Engineer: The target is a GGDEF domain-containing protein from Betaproteobacteria: MSQALAQSERSGQYGAVIYLDLDNFKPLNDQHGHLAGDMLLQAVARRLEHCIREQDTVARLGGDEFVVLLVNVAENLENATILATQVAERILRDLSKRYVLILEEHGKASHQVEHFCSASLGMTLFPPCELDGEMILQRADHAMYQAKSGGRNQLRIADVGS

The starting nanobody, numbered sequentially, is: EVQLVESGGGLVQAGGSLGLSCSASGLTSDLLMMGWYRQAPGKQREFVARIGLGGRIKYADTVKGRFTISRDNAKNTVYLQMNSLKPEDTAVYYCSSTTWGGEEYWGQGTLVTVSS

Backbone model:
Amino acid sequence: MSQALAQSERSGQYGAVIYLDLDNFKPLNDQHGHLAGDMLLQAVARRLEHCIREQDTVARLGGDEFVVLLVNVAENLENATILATQVAERILRDLSKRYVLILEEHGKASHQVEHFCSASLGMTLFPPCELDGEMILQRADHAMYQAKSGGRNQLRIADVGS
Amino acid sequence: EVQLVESGGGLVQAGGSLGLSCSASGLTSDLLMMGWYRQAPGKQREFVARIGLGGRIKYADTVKGRFTISRDNAKNTVYLQMNSLKPEDTAVYYCSSTTWGGEEYWGQGTLVTVSS
């Protein structure tokens, strides 16, 4: 049983999981190499950390995928959805801002690469008693794929009641 | 506070098969993702495969169709079945994991040598 998910049970408050995938990551690697890609992913992680509270967490799953866990969001589903949506929309805005990557190459002076990317986000809320981390991730993942097929650069929220 | 230990590496002829495993110990209830990376001599570490807690699997293009990753949540163990091995698969294979809290853990690695 996950200790992070159990925190919501003890508090009596809903949590949220945001599953995200970067929309334009592969072209950066193809054009400027894996070092540029790694620098972008580090910048993304830093921006995500600035969008959340100390008790919330960011986990990188590898490649261009991240999971954000929001704990102790609100006591009821409606309020939790509003507050978690505000966080997710801040993430969307901040991740779409310009990236400036400074690359150093063998035998050459450093140079600067500018990159823009967006993210596709899927979010699900979970009640205080929910302890099934696999199901929570599956719901957020499915919503994230809906964001990708809906045009990318957007948030989709999973139906918790269905 | 998670420890990862790889096993199953060794010497195998090209075209052969080898199975790797990675056992996790410690606070394993927090494991969000487990996966495999490899590093050939003189090269950068590269992604091989990963499997998330929700069952989502990803492979590097260079191993698709030949390698299979699986996970046993009851044993906190991830497996990598490697078939149709090629000399270019020779590398130290590292197990990795990420927790819900965002902490990343790595094993010490296990050497796989594929002879021609």
């Amino acid at each position: 049983m996950s200790q992070a998910l159990a925190q919501s049970e003890r508090s009596g408050q809903y949590g949220a999981v945001i599953y995200l995938d970067l929309d334009n990551f592969k072209p950066l690697n193809d054009q400027h190499g894996h070092l540029a890609g790694d620098m972008l992913l580090q910048a993304v992680a830093r921006r995500l950390e600035h969008c959340i509270r100390e008790q919330d967490t960011v986990a990188r799953l590898g490649g261009d995928e991240f999971v954000v866990l929001l704990v102790n969001v609100a006591e009821n589903l409606e309020n939790a959805t509003i507050l978690a949506t505000q966080v997710a929309e801040r993430i969307l805005r901040d991740l779409s801002k310009r990236y400036v990557l400074i690359l150093e190459e063998h035998g050459k002076a450093s140079h600067q690469v500018e990159h823009f990317c967006s993210a596709s986000l899927g979010m699900t809320l979970f009640p205080p008693c929910e302890l099934d981390g696999e199901m929570i991730l599956q719901r957020a993942d499915h919503a994230m794929y809906q964001a990708k097929s809906g045009g990318r650069n957007q948030l989709r929220i999973a139906d918790v009641g269905s | 506070e998670v420890q990862l230990v790889e096993s199953g590496g060794g010497l195998v002829q090209a075209g052969g098969s080898l199975g790797l495993s990675c056992s996790a110990s410690g606070l394993t209830s927090d494991l969000l993702m487990m996966g495999w990376y490899r590093q050939a001599p003189g090269k950068q570490r590269e992604f091989v495969a990963r499997i998330g807690l929700g069952g989502r699997i990803k492979y590097a293009d260079t191993v698709k169709g030949r390698f299979t990753i699986s996970r046993d949540n009851a044993k906190n163990t991830v497996y990598l079945q490697m078939n149709s091995l090629k000399p270019e698969d020779t590398a130290v294979y590292y197990c990795s994991s990420t927790t819900w809290g965002g902490e990343e853990y790595w094993g010490q690695g296990t050497l796989v040598t594929v002879s021609s």

Analyst: All structures and binding outcomes here are computer predictions, not measurements.

Engineer: Round 1 pairs L32→I with R56→K. In the binder's CDR1, L32 rests against target L61, V67 and L137. In CDR2, R56 forms salt bridges with target E65 and D141. What happens to binding?

Analyst: Predicted binding improves greatly, making this the incumbent. I32 keeps L61 and L137 but leaves V67, while K56 retains the salt bridges. The contacts don't explain the gain, and neither substitution can be credited alone.

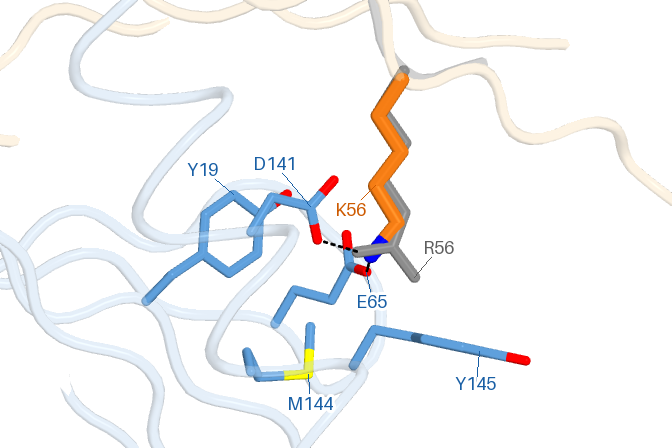
R56→K near target E65 and D141, with the old side chain gray, the new one orange and target residues blue. Each close-up shows one of several predicted models, with close polar atoms joined by dashes; the text counts only contacts that most of the models share.

Engineer: Round 2 is T98→N in CDR3, where threonine grazes target A59 and R60. Would ordering it give me a better binder?

Analyst: No, a much worse one is predicted, with no reliable placement on the target. Threonine's compact, branched shape may suit this strand better than asparagine's amide.

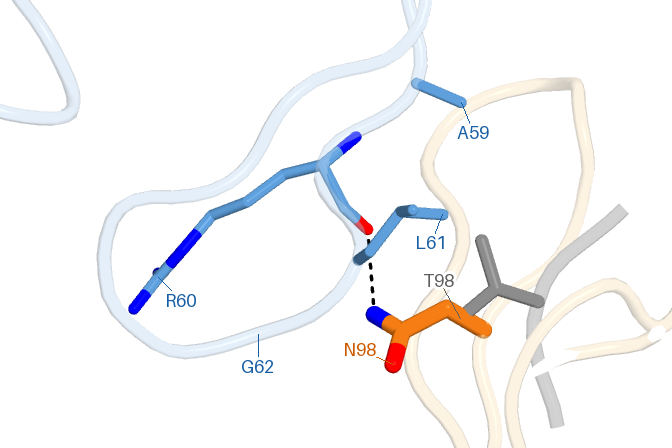
T98→N near target A59, R60 and L61.

Engineer: Round 3 is S29→D in CDR1. The serine hydrogen-bonds to the backbone of target M1. How does the variant fare against the incumbent?

Analyst: It fares better in the prediction and is carried forward. D29 hydrogen-bonds to target S2 and the Q3 backbone, while binder D30 loses those same bonds. A carboxylate plausibly suits the donors at the target's N-terminus, though this exchange of partners doesn't fully explain the gain.

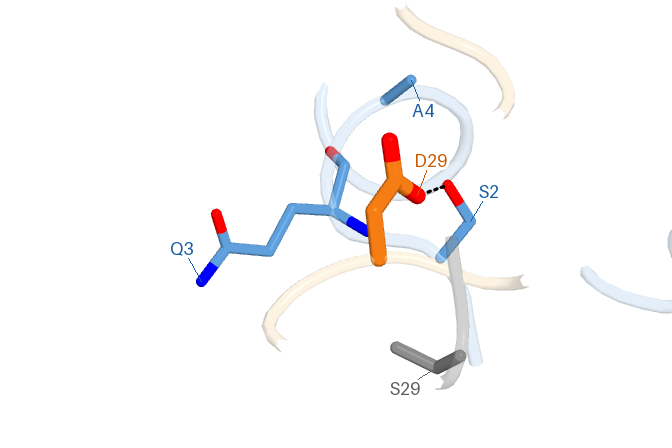
S29→D near target S2, Q3 and A4, with the old binder laid onto the new pose.

Engineer: Round 4 is G102→Y. This CDR3 glycine brushes target V58 and A59. How does binding respond?

Analyst: It probably deteriorates sharply, and no dependable pose emerges. There may be no room for a ring beside that strand, or the loop may need glycine's flexibility.

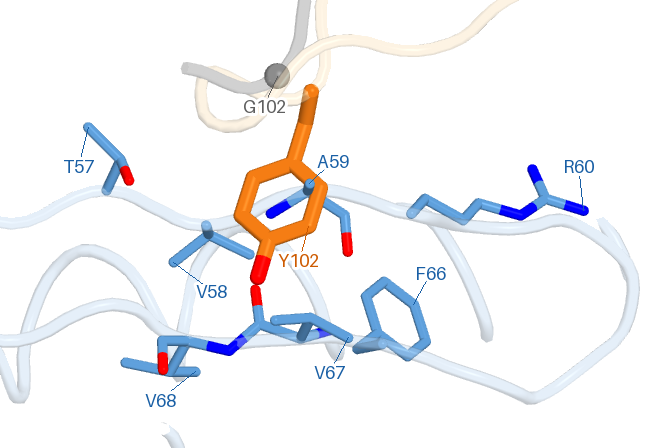
G102→Y near target V58, A59 and R60, with the variant laid onto the earlier design's pose.

Engineer: Round 5 tries G102→D at the same glycine beside V58 and A59. Would that be a better binder to order?

Analyst: No, it is expected to be far worse, again without a trustworthy pose. Aspartate is smaller than tyrosine, so the difficulty may extend beyond bulky rings.

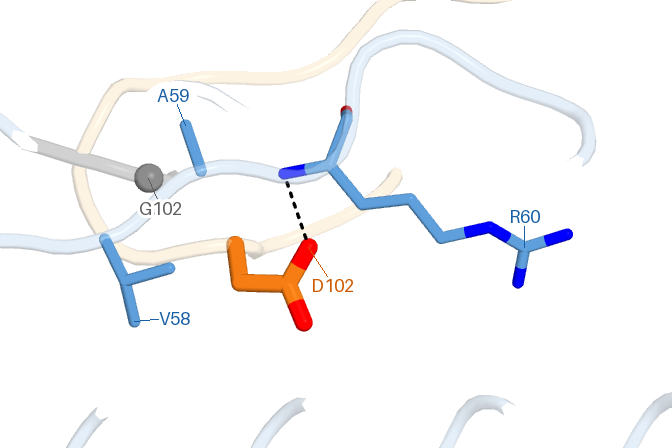
G102→D near target V58, A59 and R60.

Engineer: Round 6 is K56→T, replacing the lysine that pairs with target E65 and D141. How does it compare?

Analyst: It fares far worse, by prediction, and its position on the target is uncertain. Threonine is short and neutral, so it presumably can neither reach nor balance those acidic side chains.

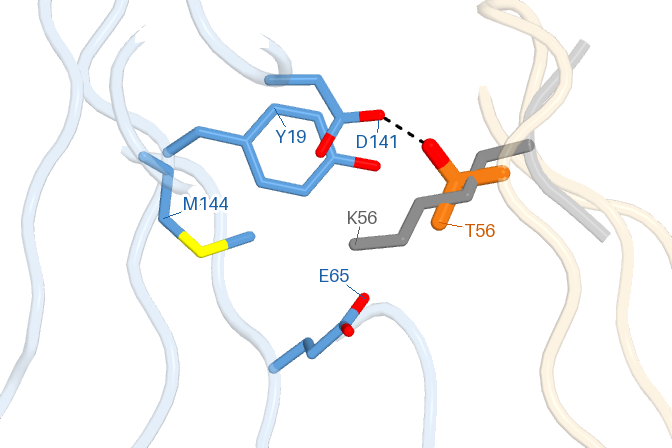
K56→T near target E65 and D141.

Engineer: Round 7 is T99→F in CDR3, where threonine only skims target A59. What does that do to binding?

Analyst: Predicted binding drops steeply, leaving no convincing pose. Such slight contact explains little, but the ring might disturb the loop that presents binder W100 to the target.

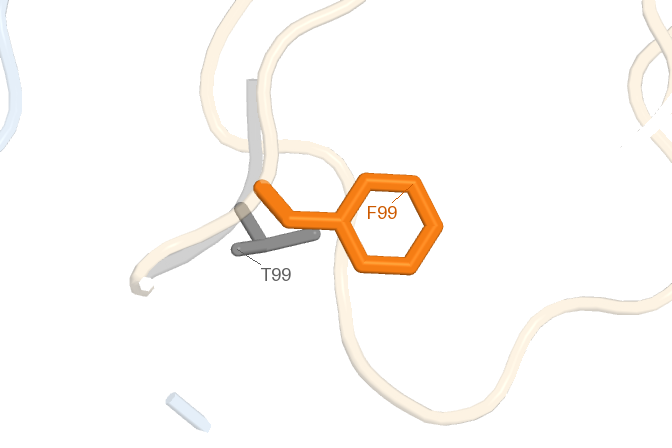
T99→F, with no target residue close enough to be drawn.

Engineer: Round 8 is G102→L, back at the glycine lying lightly against V58 and A59. Would ordering it be a step up?

Analyst: No, a large step down is predicted, with no settled pose. Aromatic, acidic and aliphatic replacements all do badly, suggesting a need for glycine's small size or backbone freedom.

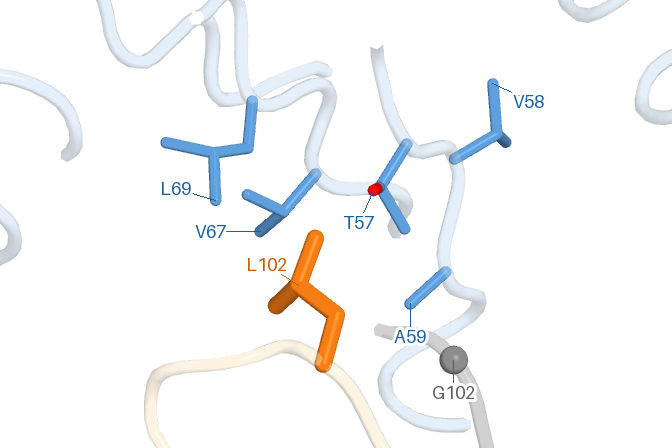
G102→L near target T57, V58 and A59.

Engineer: Round 9 is K56→M, again replacing the partner of target E65 and D141. How does this one fare?

Analyst: It fares worse than the incumbent in the model. M56 still lies against D141, but the salt bridges are gone. Elsewhere, binder D30 takes S2 from D29, which also loses Q3. Binder R50 loses its bond to the G62 backbone, and framework Q44 and F47 meet target L35 and G62. The loss is milder than with threonine, so both length and positive charge likely matter.

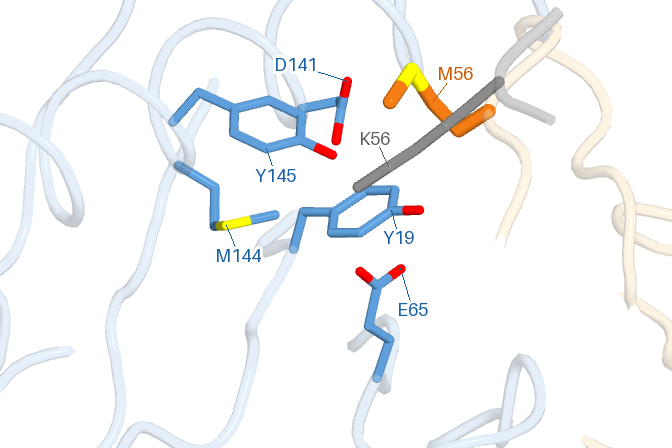
K56→M near target E65, D141 and M144.

Engineer: Round 10 is G52→L in CDR2, where glycine has no consistent contact with the target. What happens to binding?

Analyst: It probably improves, and this becomes the incumbent. L52 nestles against target Y19 and L61, likely filling vacant space over a hydrophobic strand surface. Meanwhile, binder D30 takes over the S2 and Q3 bonds from D29, Q44 meets target L35, and R50 loses its bond to the G62 backbone.

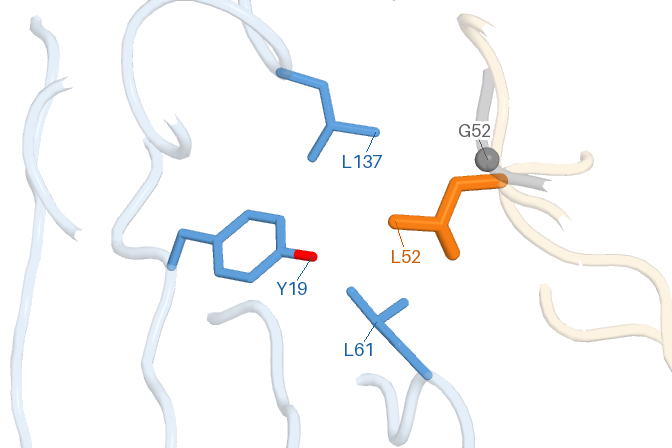
G52→L near target Y19, L61 and L137.

Engineer: Round 11 is K58→Y in CDR2. In the incumbent, this lysine lies against target G63 and forms a salt bridge with D64. Would I get a better binder?

Analyst: No, the prediction is a worse one. Y58 contacts and hydrogen-bonds to target E65 instead. The S2 and Q3 bonds pass back to binder D29, D30 meets M1, and Q44 leaves L35. A neutral hydrogen bond is probably a poor substitute for a charge pair at this acidic turn.

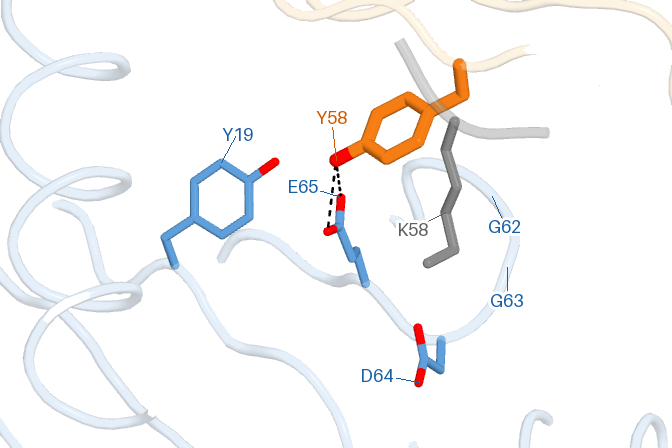
K58→Y near target G63, D64 and E65.

Engineer: Round 12 is I32→D, where the isoleucine now sits against target L61. How does it compare with the incumbent?

Analyst: It is predicted to fare far worse, with no reliable pose. Burying a carboxylate against leucine would strip away its water without offering a polar partner, a likely cause.

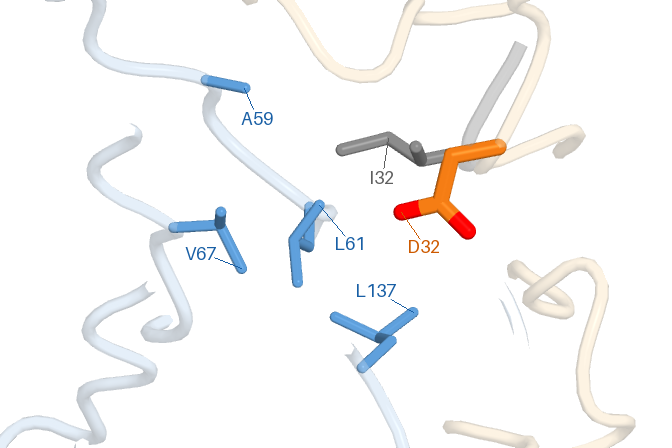
I32→D near target L61, V67 and L137, with the variant laid onto the earlier design's pose.

Engineer: Round 13 is L52→F, replacing the leucine that touches target Y19 and L61. What becomes of binding?

Analyst: It probably deteriorates severely, and the model finds no credible placement. Since leucine beats both glycine and phenylalanine, the space seems to reward filling but not to fit a rigid ring.

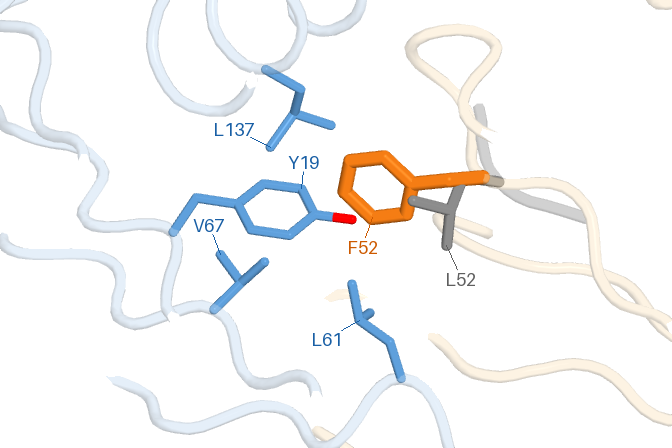
L52→F near target Y19, L61 and L137.

Engineer: Round 14 is D30→Y in CDR1. The aspartate hydrogen-bonds to target S2 and the Q3 backbone. Would ordering it give me something better?

Analyst: No, something worse is expected. Y30 leans on target M1 and S2 but lacks those hydrogen bonds. This segment apparently favors an acceptor over extra aromatic surface.

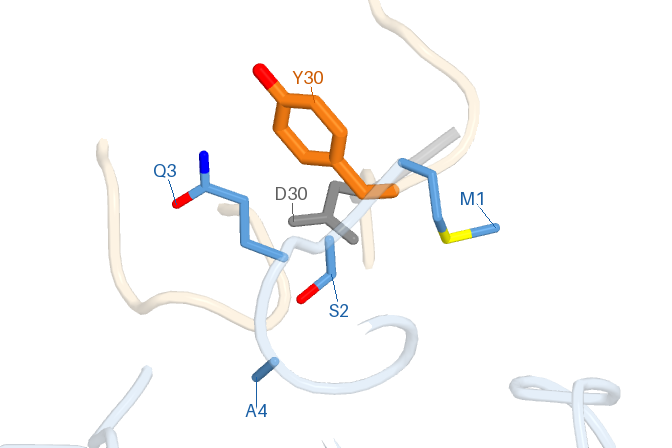
D30→Y near target M1, S2 and Q3.

Engineer: Round 15 combines T99→A and G102→H. Binder T99 grazes target A59, and G102 brushes T57, V58 and A59. How does the pair fare?

Analyst: Far worse, the model predicts, with no dependable pose. Histidine fits the pattern of the other G102 replacements, but alanine's share cannot be separated.

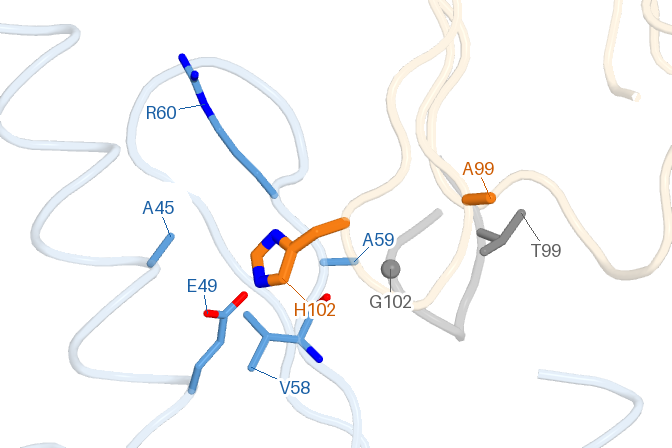
T99→A and G102→H near target V58, A59 and R60.

Engineer: Round 16 combines I32→Y and W100→F. Binder I32 touches target L61. W100, in CDR3, lies among target L5, V17, V67, G133 and L137, and its backbone hydrogen-bonds to T57. What happens to binding?

Analyst: It probably weakens greatly, and the pose becomes uncertain. Phenylalanine may underfill the tryptophan's hydrophobic pocket, tyrosine may crowd L61, or both.

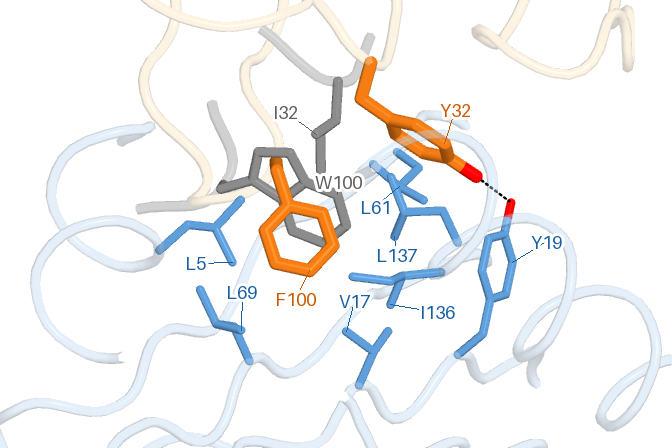
I32→Y and W100→F near target V17, L61 and L137.

Engineer: Round 17 combines D30→N and T98→L. Binder D30 bonds to target S2 and Q3. T98 now rests on A59 and hydrogen-bonds to the R60 backbone. Would this make a better binder?

Analyst: No, a far worse one is predicted, without a convincing pose. D30→N removes a charge, and T98→L removes a hydroxyl while adding bulk. The earlier T98→N result makes position 98 a suspect, but neither substitution is isolated.

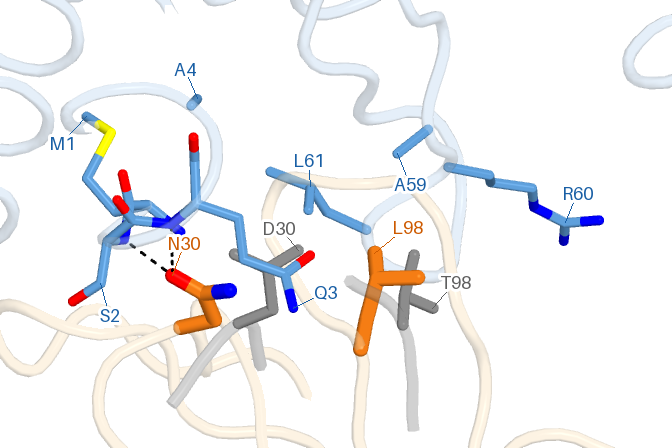
D30→N and T98→L near target S2, Q3, A59 and R60.

Engineer: Which design is best overall?

Analyst: The incumbent from round 10, carrying S29→D, L32→I, G52→L and R56→K. It has a confidently modelled interface and is predicted to bind far better than the start. Its sequence is: EVQLVESGGGLVQAGGSLGLSCSASGLTDDLIMMGWYRQAPGKQREFVARILLGGKIKYADTVKGRFTISRDNAKNTVYLQMNSLKPEDTAVYYCSSTTWGGEEYWGQGTLVTVSS

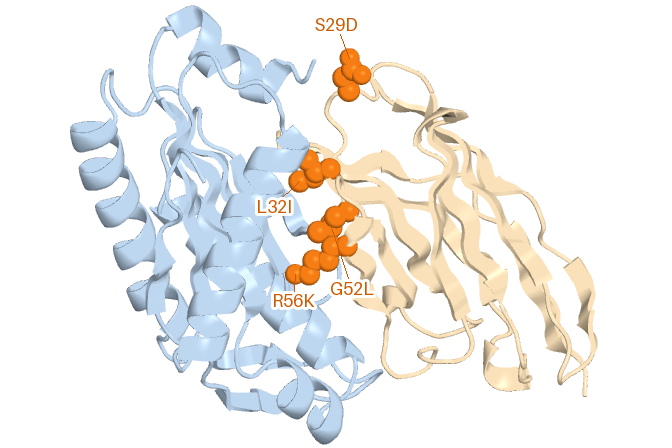
The whole final complex, with the target pale blue, the binder pale orange and side chains differing from the start as orange spheres.

Engineer: What does this target want from a binder?

Analyst: The predictions favor a closely fitted hydrophobic center. Binder I32, M33 and L52 cover target L61, with L52 also reaching Y19. W100 occupies the pocket around target V17, V67 and L137, though it is never changed alone.

Around that center, they favor long, positive side chains facing the target's acids: K56 with D141, K58 with D64, and the unvaried R50 with E65. Aspartates at binder 29 and 30 suit the target's N-terminus, while T98, T99 and G102 keep CDR3 compact beside the strand carrying A59.

They argue against a negative charge at binder position 32, neutral residues at 56 or 58, aromatic rings at 30, 52 or 99, larger residues at 98, and replacing the glycine at 102.